# Fitting a helical minibinder to a cullin surface

This site poses a problem of mixed chemistry. Its helices expose tyrosine, methionine and leucine side chains beside acidic and basic ones, so a binder has to cover nonpolar surface while accommodating charges of both signs. The target is a cullin N-terminal domain-containing protein from Camelineae, and the binder is a two-helix design of 63 residues.

Target sequence: MAQHTEITFEEGWLYIQKGVTKLIKIIEGEPEPPFDAEEYMNLYTTIYKMCSHSPGYSKQLYEKYREVIEDYTIQTVLPSLREKHDEDMLRELVKKWDNHKVLVRWLSRFFLDVDCYLARRGIPRLREVGLTCFHELIHKEREGEQTDKALVKNILDIYVENGMGTMEKYEEDFERFMLQDTASYY

Starting binder: MSRSRSESESDRDYERKRKRIFDNFKREFQAALAKLRREGSPEARRALMRVIENFEDEKRSLR

Modelled complex:
Amino acid sequence: MAQHTEITFEEGWLYIQKGVTKLIKIIEGEPEPPFDAEEYMNLYTTIYKMCSHSPGYSKQLYEKYREVIEDYTIQTVLPSLREKHDEDMLRELVKKWDNHKVLVRWLSRFFLDVDCYLARRGIPRLREVGLTCFHELIHKEREGEQTDKALVKNILDIYVENGMGTMEKYEEDFERFMLQDTASYY
Amino acid sequence: MSRSRSESESDRDYERKRKRIFDNFKREFQAALAKLRREGSPEARRALMRVIENFEDEKRSLR
Repeated sequence: MAQHTEITFEEGWLYIQKGVTKLIKIIEGEPEPPFDAEEYMNLYTTIYKMCSHSPGYSKQLYEKYREVIEDYTIQTVLPSLREKHDEDMLRELVKKWDNHKVLVRWLSRFFLDVDCYLARRGIPRLREVGLTCFHELIHKEREGEQTDKALVKNILDIYVENGMGTMEKYEEDFERFMLQDTASYY
Repeated sequence: MSRSRSESESDRDYERKRKRIFDNFKREFQAALAKLRREGSPEARRALMRVIENFEDEKRSLR
């Protein structure tokens, strides 16, 4: 059909990036309306189309996924940990880890076609990559500090080993919030 | 049959399955959403969430 123009990487990513920004705002407690059902479906659809493009954009989307995790960790997580010490820092780490798991879960959902691309190539799945990237960046950044870096590393190692399973109830409450109010458009 | 030809057939089969999974999800999502908007019930909300979860399960099993 000559009436439909293929989506460019830039057009697709611009839309996806708006959704990613909105997701991070919601996770971090900034004022932001929940996703409505159409936004939710459109994110899936956009990534599906980009991975169906010829040539496909799956590799570039994977690289963008890693950039999102890196930018979030460097610009949001590390500053909040830097401000805290001892027990307060550990509480903040637990809070940020919980938020990070929600971020990774939702990004992996939107990026399911990228995850399929990785699976066919024997590359680790997006959930594992996202958890590992977070752990490595926090550990590397805090290696030079005098505070409990060994304790922080041990806590992060335990979280990565447990993955998503031990915190699934908290993620269920957030998921309900994300879709709670689809009728609020009216 | 060359390895290249067999890989092309595998890729076409994969893409056919991937398209079928997405088309089914889109149809089921739209139906469940319409029901949720009409009824606003906890049952309708859970049904929409099940559509999403089933789609994700199918995608994770896709080879």

All structures here are computed rather than measured, as is every judgment that a mutation strengthens, weakens or maintains binding. Each trial mutates the reference, meaning the best binder so far.

## Trial 1: Arg37→Gly

Binder Arg37, in helix 1, forms a salt bridge with target Glu38. With glycine, predicted binding is essentially unchanged, and the reference stays. Gly37 only grazes target Tyr186, which suggests that the bridge is dispensable, as solvent-exposed ion pairs often are.

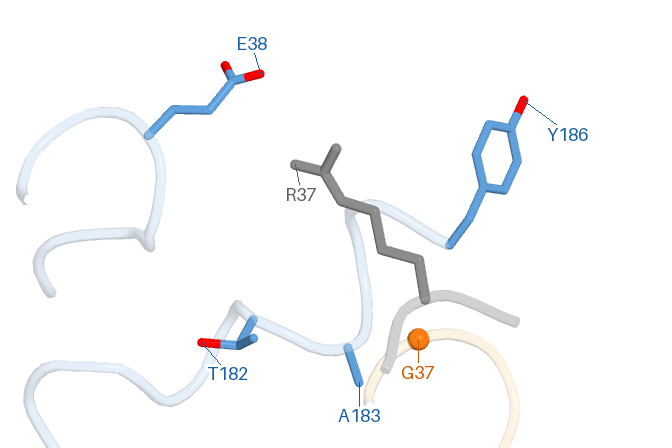
Arg37→Gly with target Glu38, Thr182, Ala183 and Tyr186, showing the old side chain in gray, the new residue in orange and the target in blue. In every panel, a dashed line is a polar contact in that particular model; the text counts only contacts that most of the models share.

## Trial 2: Phe29→Glu + Arg60→Ala

Binder Phe29, in helix 1, rests against target Ala37 and Met41, while binder Arg60, in helix 2, lies near the like charge of target Arg127. The predicted effect is strongly negative, and the pair is dropped. The variant cannot be placed reliably on the target. A carboxylate on a nonpolar patch is a plausible cause, although the mutations are not tested separately.

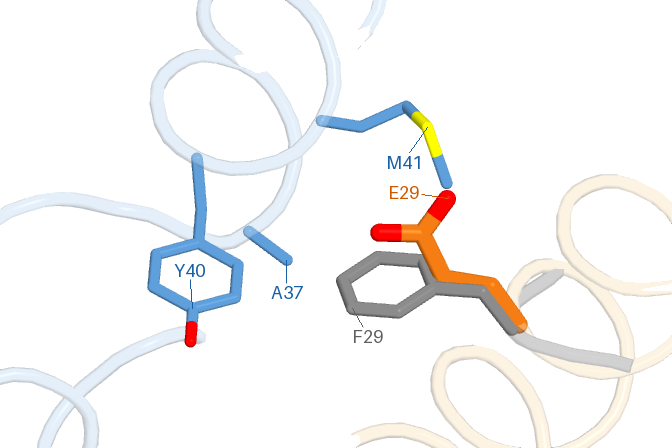
Phe29→Glu, overlaid on the earlier pose, with target Ala37, Tyr40 and Met41.

## Trial 3: Arg18→Phe

Binder Arg18, in helix 1, lies against target Tyr48, hydrogen-bonds to target Ser52 and pairs with target Asp113. Phenylalanine is predicted to impair binding severely and is rejected. No dependable binding geometry emerges, probably because the ring offers neither a charge nor a hydrogen-bond donor.

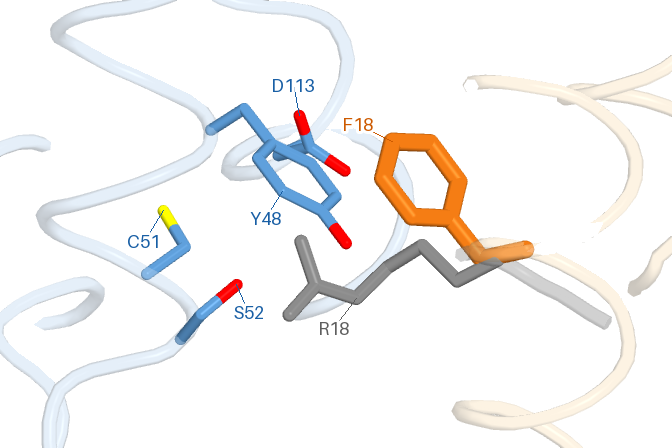
Arg18→Phe, overlaid on the earlier pose, with target Tyr48, Cys51, Ser52 and Asp113.

## Trial 4: Glu56→Pro + Leu62→Thr

From helix 2, binder Glu56 hydrogen-bonds to target Tyr44, touches target Leu112 and forms a salt bridge with target Arg109. Binder Leu62, in the terminal loop, brushes target Cys116. The modelled interface deteriorates sharply, leaving the binder's position uncertain, and neither mutation is kept. Proline removes the polar contacts and may distort the helix, but threonine could also contribute.

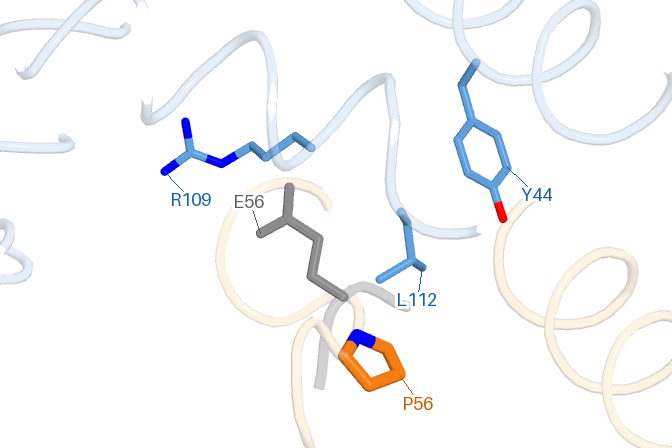
Glu56→Pro with target Tyr44, Arg109 and Leu112.

## Trial 5: Arg18→Tyr + Lys26→Tyr

Along helix 1, binder Arg18 engages target Tyr48, Ser52 and Asp113, and binder Lys26 leans on target Met41. Together the tyrosines are predicted to impair binding greatly, so the reference stands. There is no trustworthy complex to inspect. Losing the charge at binder position 18 may be enough, as with phenylalanine, though the role of position 26 is unresolved.

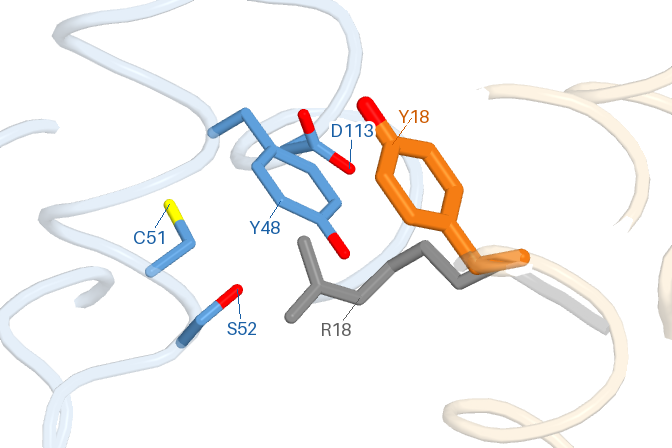
Arg18→Tyr, overlaid on the earlier pose, with target Tyr48, Cys51, Ser52 and Asp113.

## Trial 6: Glu56→Lys

This mutation reverses the charge of binder Glu56, the partner of target Arg109 and Tyr44. Its predicted effect is large and negative, and glutamate stays. The variant finds no convincing placement. This particular reference may depend on glutamate's polar contacts, with lysine finding no substitute for them.

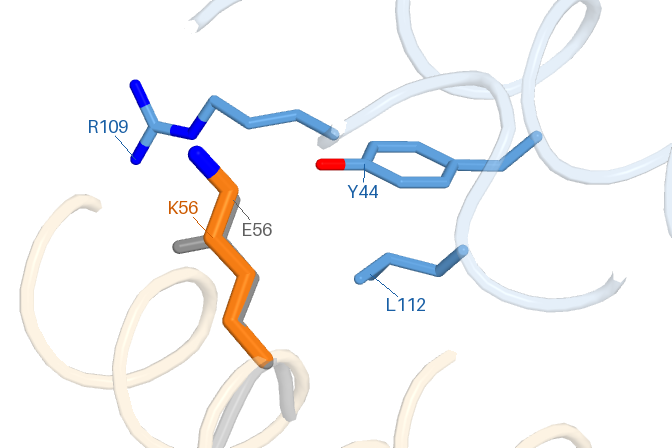
Glu56→Lys, overlaid on the earlier pose, with target Tyr44, Arg109 and Leu112.

## Trial 7: Lys19→Arg + Arg37→Lys

Binder Lys19 skims target Tyr48, and binder Arg37 pairs with target Glu38. These charge-preserving helix 1 mutations are predicted to improve binding, and both enter the reference.

The new residues keep the old contacts, so the local chemistry does not explain the gain. Elsewhere, binder Met49 shifts from target Glu175 to target Glu171 and Phe174, binder Ile52 also reaches that phenylalanine, and binder Glu53 is no longer close to target Glu175. Helix 2 may sit more comfortably, but neither mutation can take individual credit.

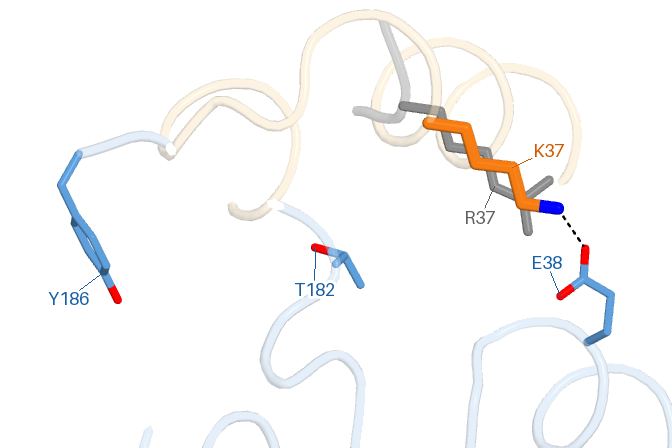
Arg37→Lys with target Glu38, Thr182 and Tyr186.

## Trial 8: Glu53→Arg

Binder Glu53, in helix 2, now lies against target Tyr170. With arginine the modelled interface improves, and this variant becomes the reference. Arg53 has no persistent target partner, while binder Ser10 gains a hydrogen bond to target Arg120. The benefit may be electrostatic, since an acid is removed from the neighbourhood of target Glu175.

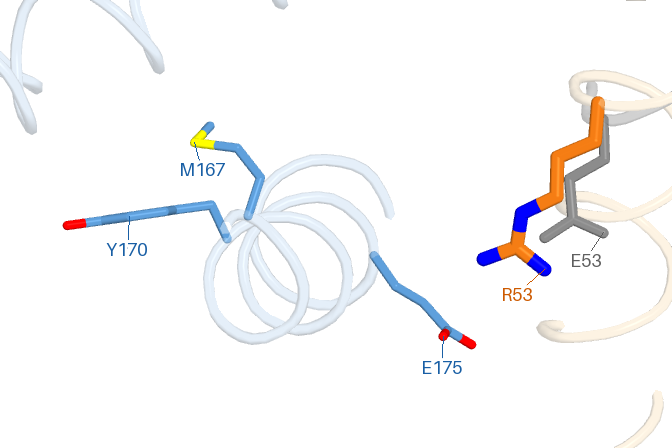
Glu53→Arg with target Met167, Tyr170 and Glu175.

## Trial 9: Arg18→Gln

Binder Arg18 still links target Tyr48, Ser52 and Asp113. The predicted effect of glutamine is negative, and arginine is retained. Gln18 makes only glancing contact with target Tyr48, Asp113 and Cys116, and binder Lys59 loses its hydrogen bond to target Tyr44. Polarity alone seems insufficient, as every replacement tried here lacks arginine's long, positively charged side chain.

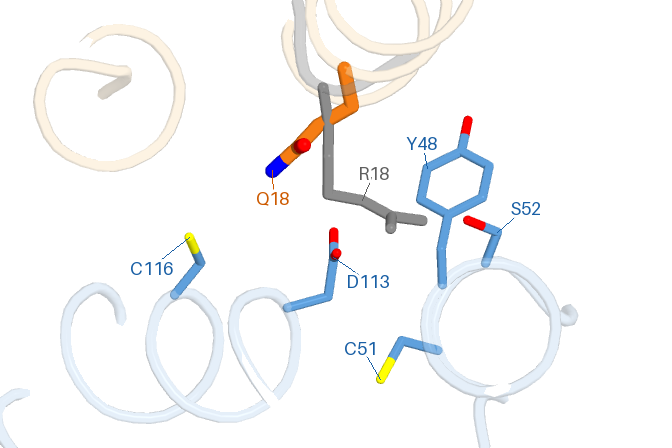
Arg18→Gln with target Tyr48, Ser52, Asp113 and Cys116.

## Trial 10: Phe55→Leu

Binder Phe55, in helix 2, sits against target Tyr44 and Leu112. Leucine is predicted to improve binding and is carried forward. It keeps both partners, while binder Phe25 gains contact with target Tyr40 and Tyr44, and binder Phe22 trades target Met41 for Thr45. A smaller side chain may let the helix 1 rings settle more closely onto the target.

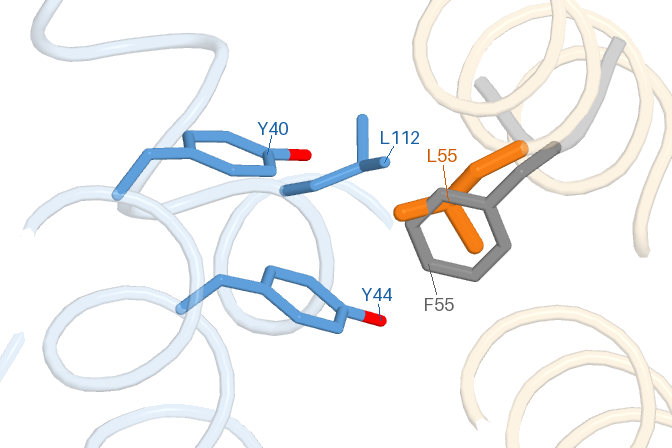
Phe55→Leu with target Tyr40, Tyr44 and Leu112.

## Trial 11: Leu55→His

Binder Leu55 makes nonpolar contact with target Tyr44 and Leu112. The predicted effect of histidine is neutral, so leucine remains. His55 touches and hydrogen-bonds to target Tyr44 but gives up target Leu112. The exchange may roughly balance, and histidine, like leucine, is less bulky than phenylalanine.

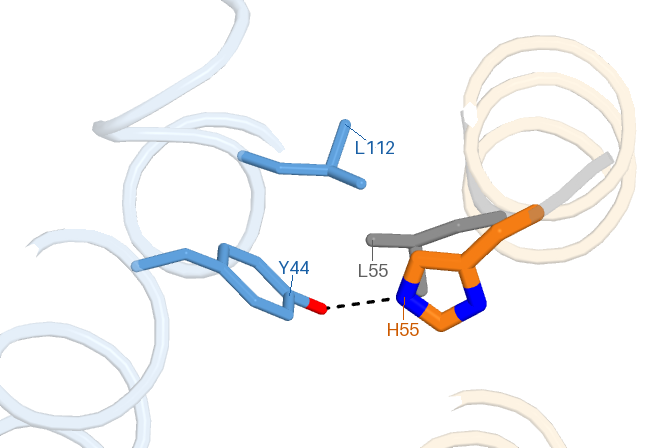
Leu55→His, with the old binder overlaid on the new pose, beside target Tyr44 and Leu112.

## Trial 12: Lys59→His

Binder Lys59, in helix 2, hydrogen-bonds to target Tyr44, forms a salt bridge with target Asp113 and lies along target Leu112 and Cys116. The modelled interface holds steady, and the reference is unchanged. His59 reaches the same residues, with a hydrogen bond replacing the salt bridge. Hydrogen bonding may therefore matter more here than a full charge.

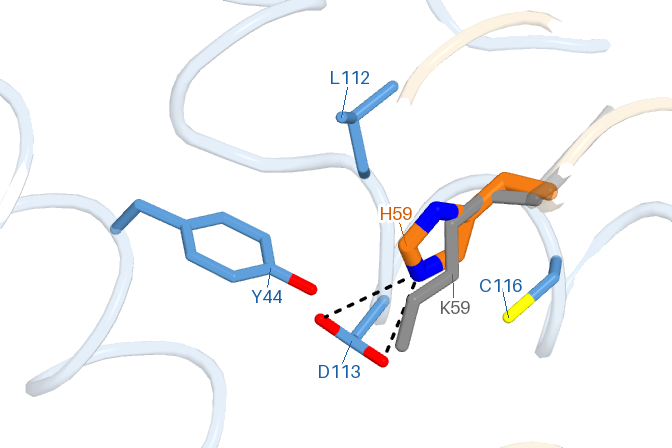
Lys59→His, with the old binder overlaid on the new pose, beside target Tyr44, Leu112, Asp113 and Cys116.

## Trial 13: Arg63→Lys

Arg63, at the binder's C-terminus, makes a backbone hydrogen bond with target Arg120. Lysine leaves predicted binding about the same and is not adopted. It only brushes that arginine, suggesting that the terminal hydrogen bond contributes little.

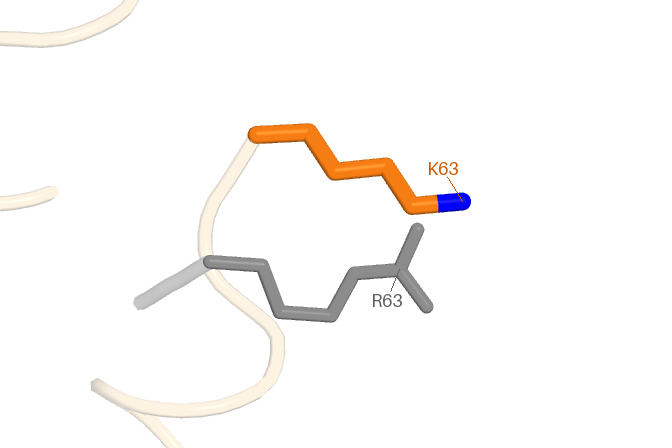
Arg63→Lys, with no target residue near enough to draw.

## Trial 14: Glu56→Arg

Binder Glu56 still pairs with target Arg109 and touches target Leu112, but no longer hydrogen-bonds to target Tyr44. This charge reversal is predicted to preserve binding, and the reference stays.

Arg56 lies near the like charge of target Arg109 but forms a salt bridge with target Glu171, which may compensate. Lysine was tested in a different reference, so the contrast could reflect arginine's longer reach, the intervening mutations or both.

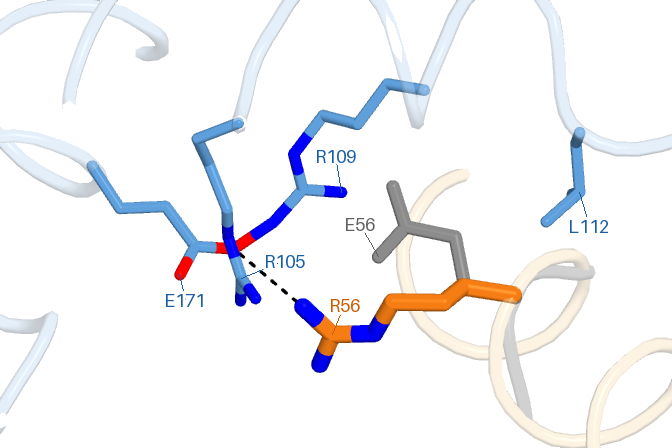
Glu56→Arg, with the old binder overlaid on the new pose, beside target Arg105, Arg109, Leu112 and Glu171.

## Trial 15: Lys59→Ile

Binder Lys59 combines packing against target Leu112 and Cys116 with polar bonds to target Tyr44 and Asp113. With isoleucine the modelled interface deteriorates drastically, and lysine is kept. No reliable bound arrangement is found. Unlike lysine and histidine, isoleucine has no side-chain donor, so it probably leaves those polar partners unsatisfied.

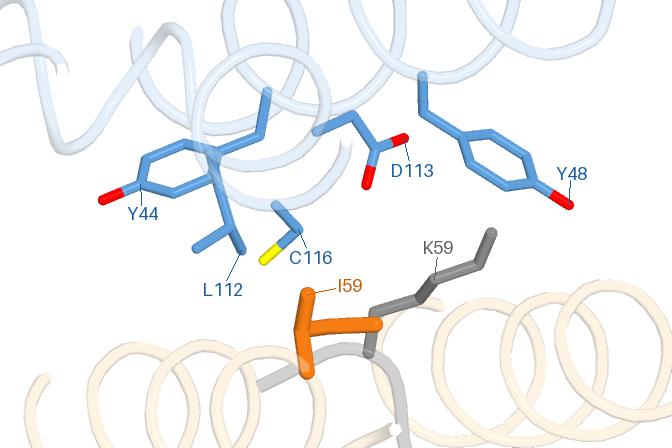
Lys59→Ile with target Tyr44, Tyr48, Leu112, Asp113 and Cys116.

## Trial 16: Ile21→Leu + Asp23→Glu

Binder Ile21 and Asp23, in helix 1, have no lasting contact with the target. The predicted effect is negligible, and the pair is set aside. Neither new residue engages the target, which probably explains the indifference, although binder Leu36 picks up contact with target Ala183.

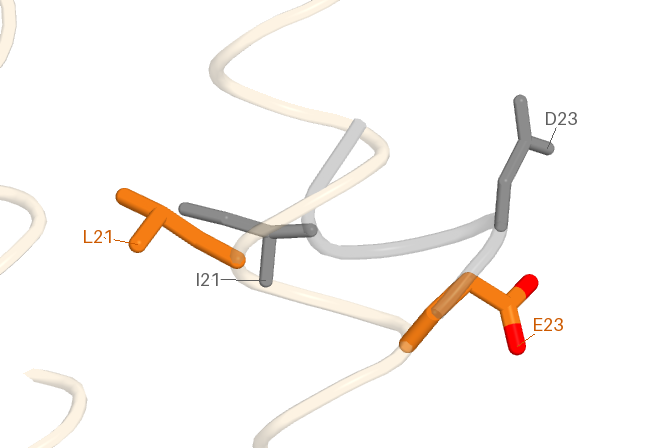
Ile21→Leu + Asp23→Glu, with no target residue near enough to draw.

## What this target wants from a binder

The best design comes from trial 10 and carries Lys19→Arg + Arg37→Lys + Glu53→Arg + Phe55→Leu. Its predicted binding is far better than that of the starting binder, and its interface is modelled with confidence.

Final binder: MSRSRSESESDRDYERKRRRIFDNFKREFQAALAKLKREGSPEARRALMRVIRNLEDEKRSLR

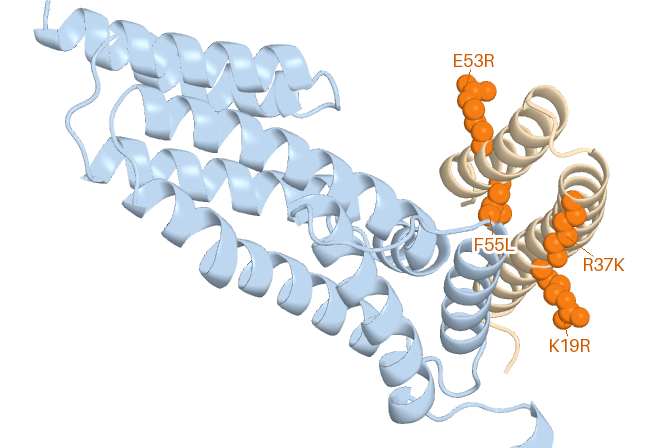
The final complex, with the target in pale blue, the binder in pale orange and the side chains that differ from the start as orange spheres.

The predictions favor a nonpolar core in which binder Phe22, Phe25 and Phe29 cover the target helix from Ala37 to Tyr48. Beside it, binder position 55 does best with something smaller than phenylalanine, either leucine or histidine.

They also favor polar anchors around target Asp113: arginine at binder position 18, and a hydrogen-bonding residue such as lysine or histidine at 59. Binder position 56 appears to suit a side chain that finds a salt-bridge partner, and 53 prefers arginine to glutamate. Binder positions 21, 23, 37 and 63 tolerate the mutations tried.

The predictions argue against uncharged residues at binder position 18, isoleucine at 59 and, at least in the starting binder, lysine at 56. Glutamate at 29 and proline at 56 are also suspect, although each is tested only as part of a pair.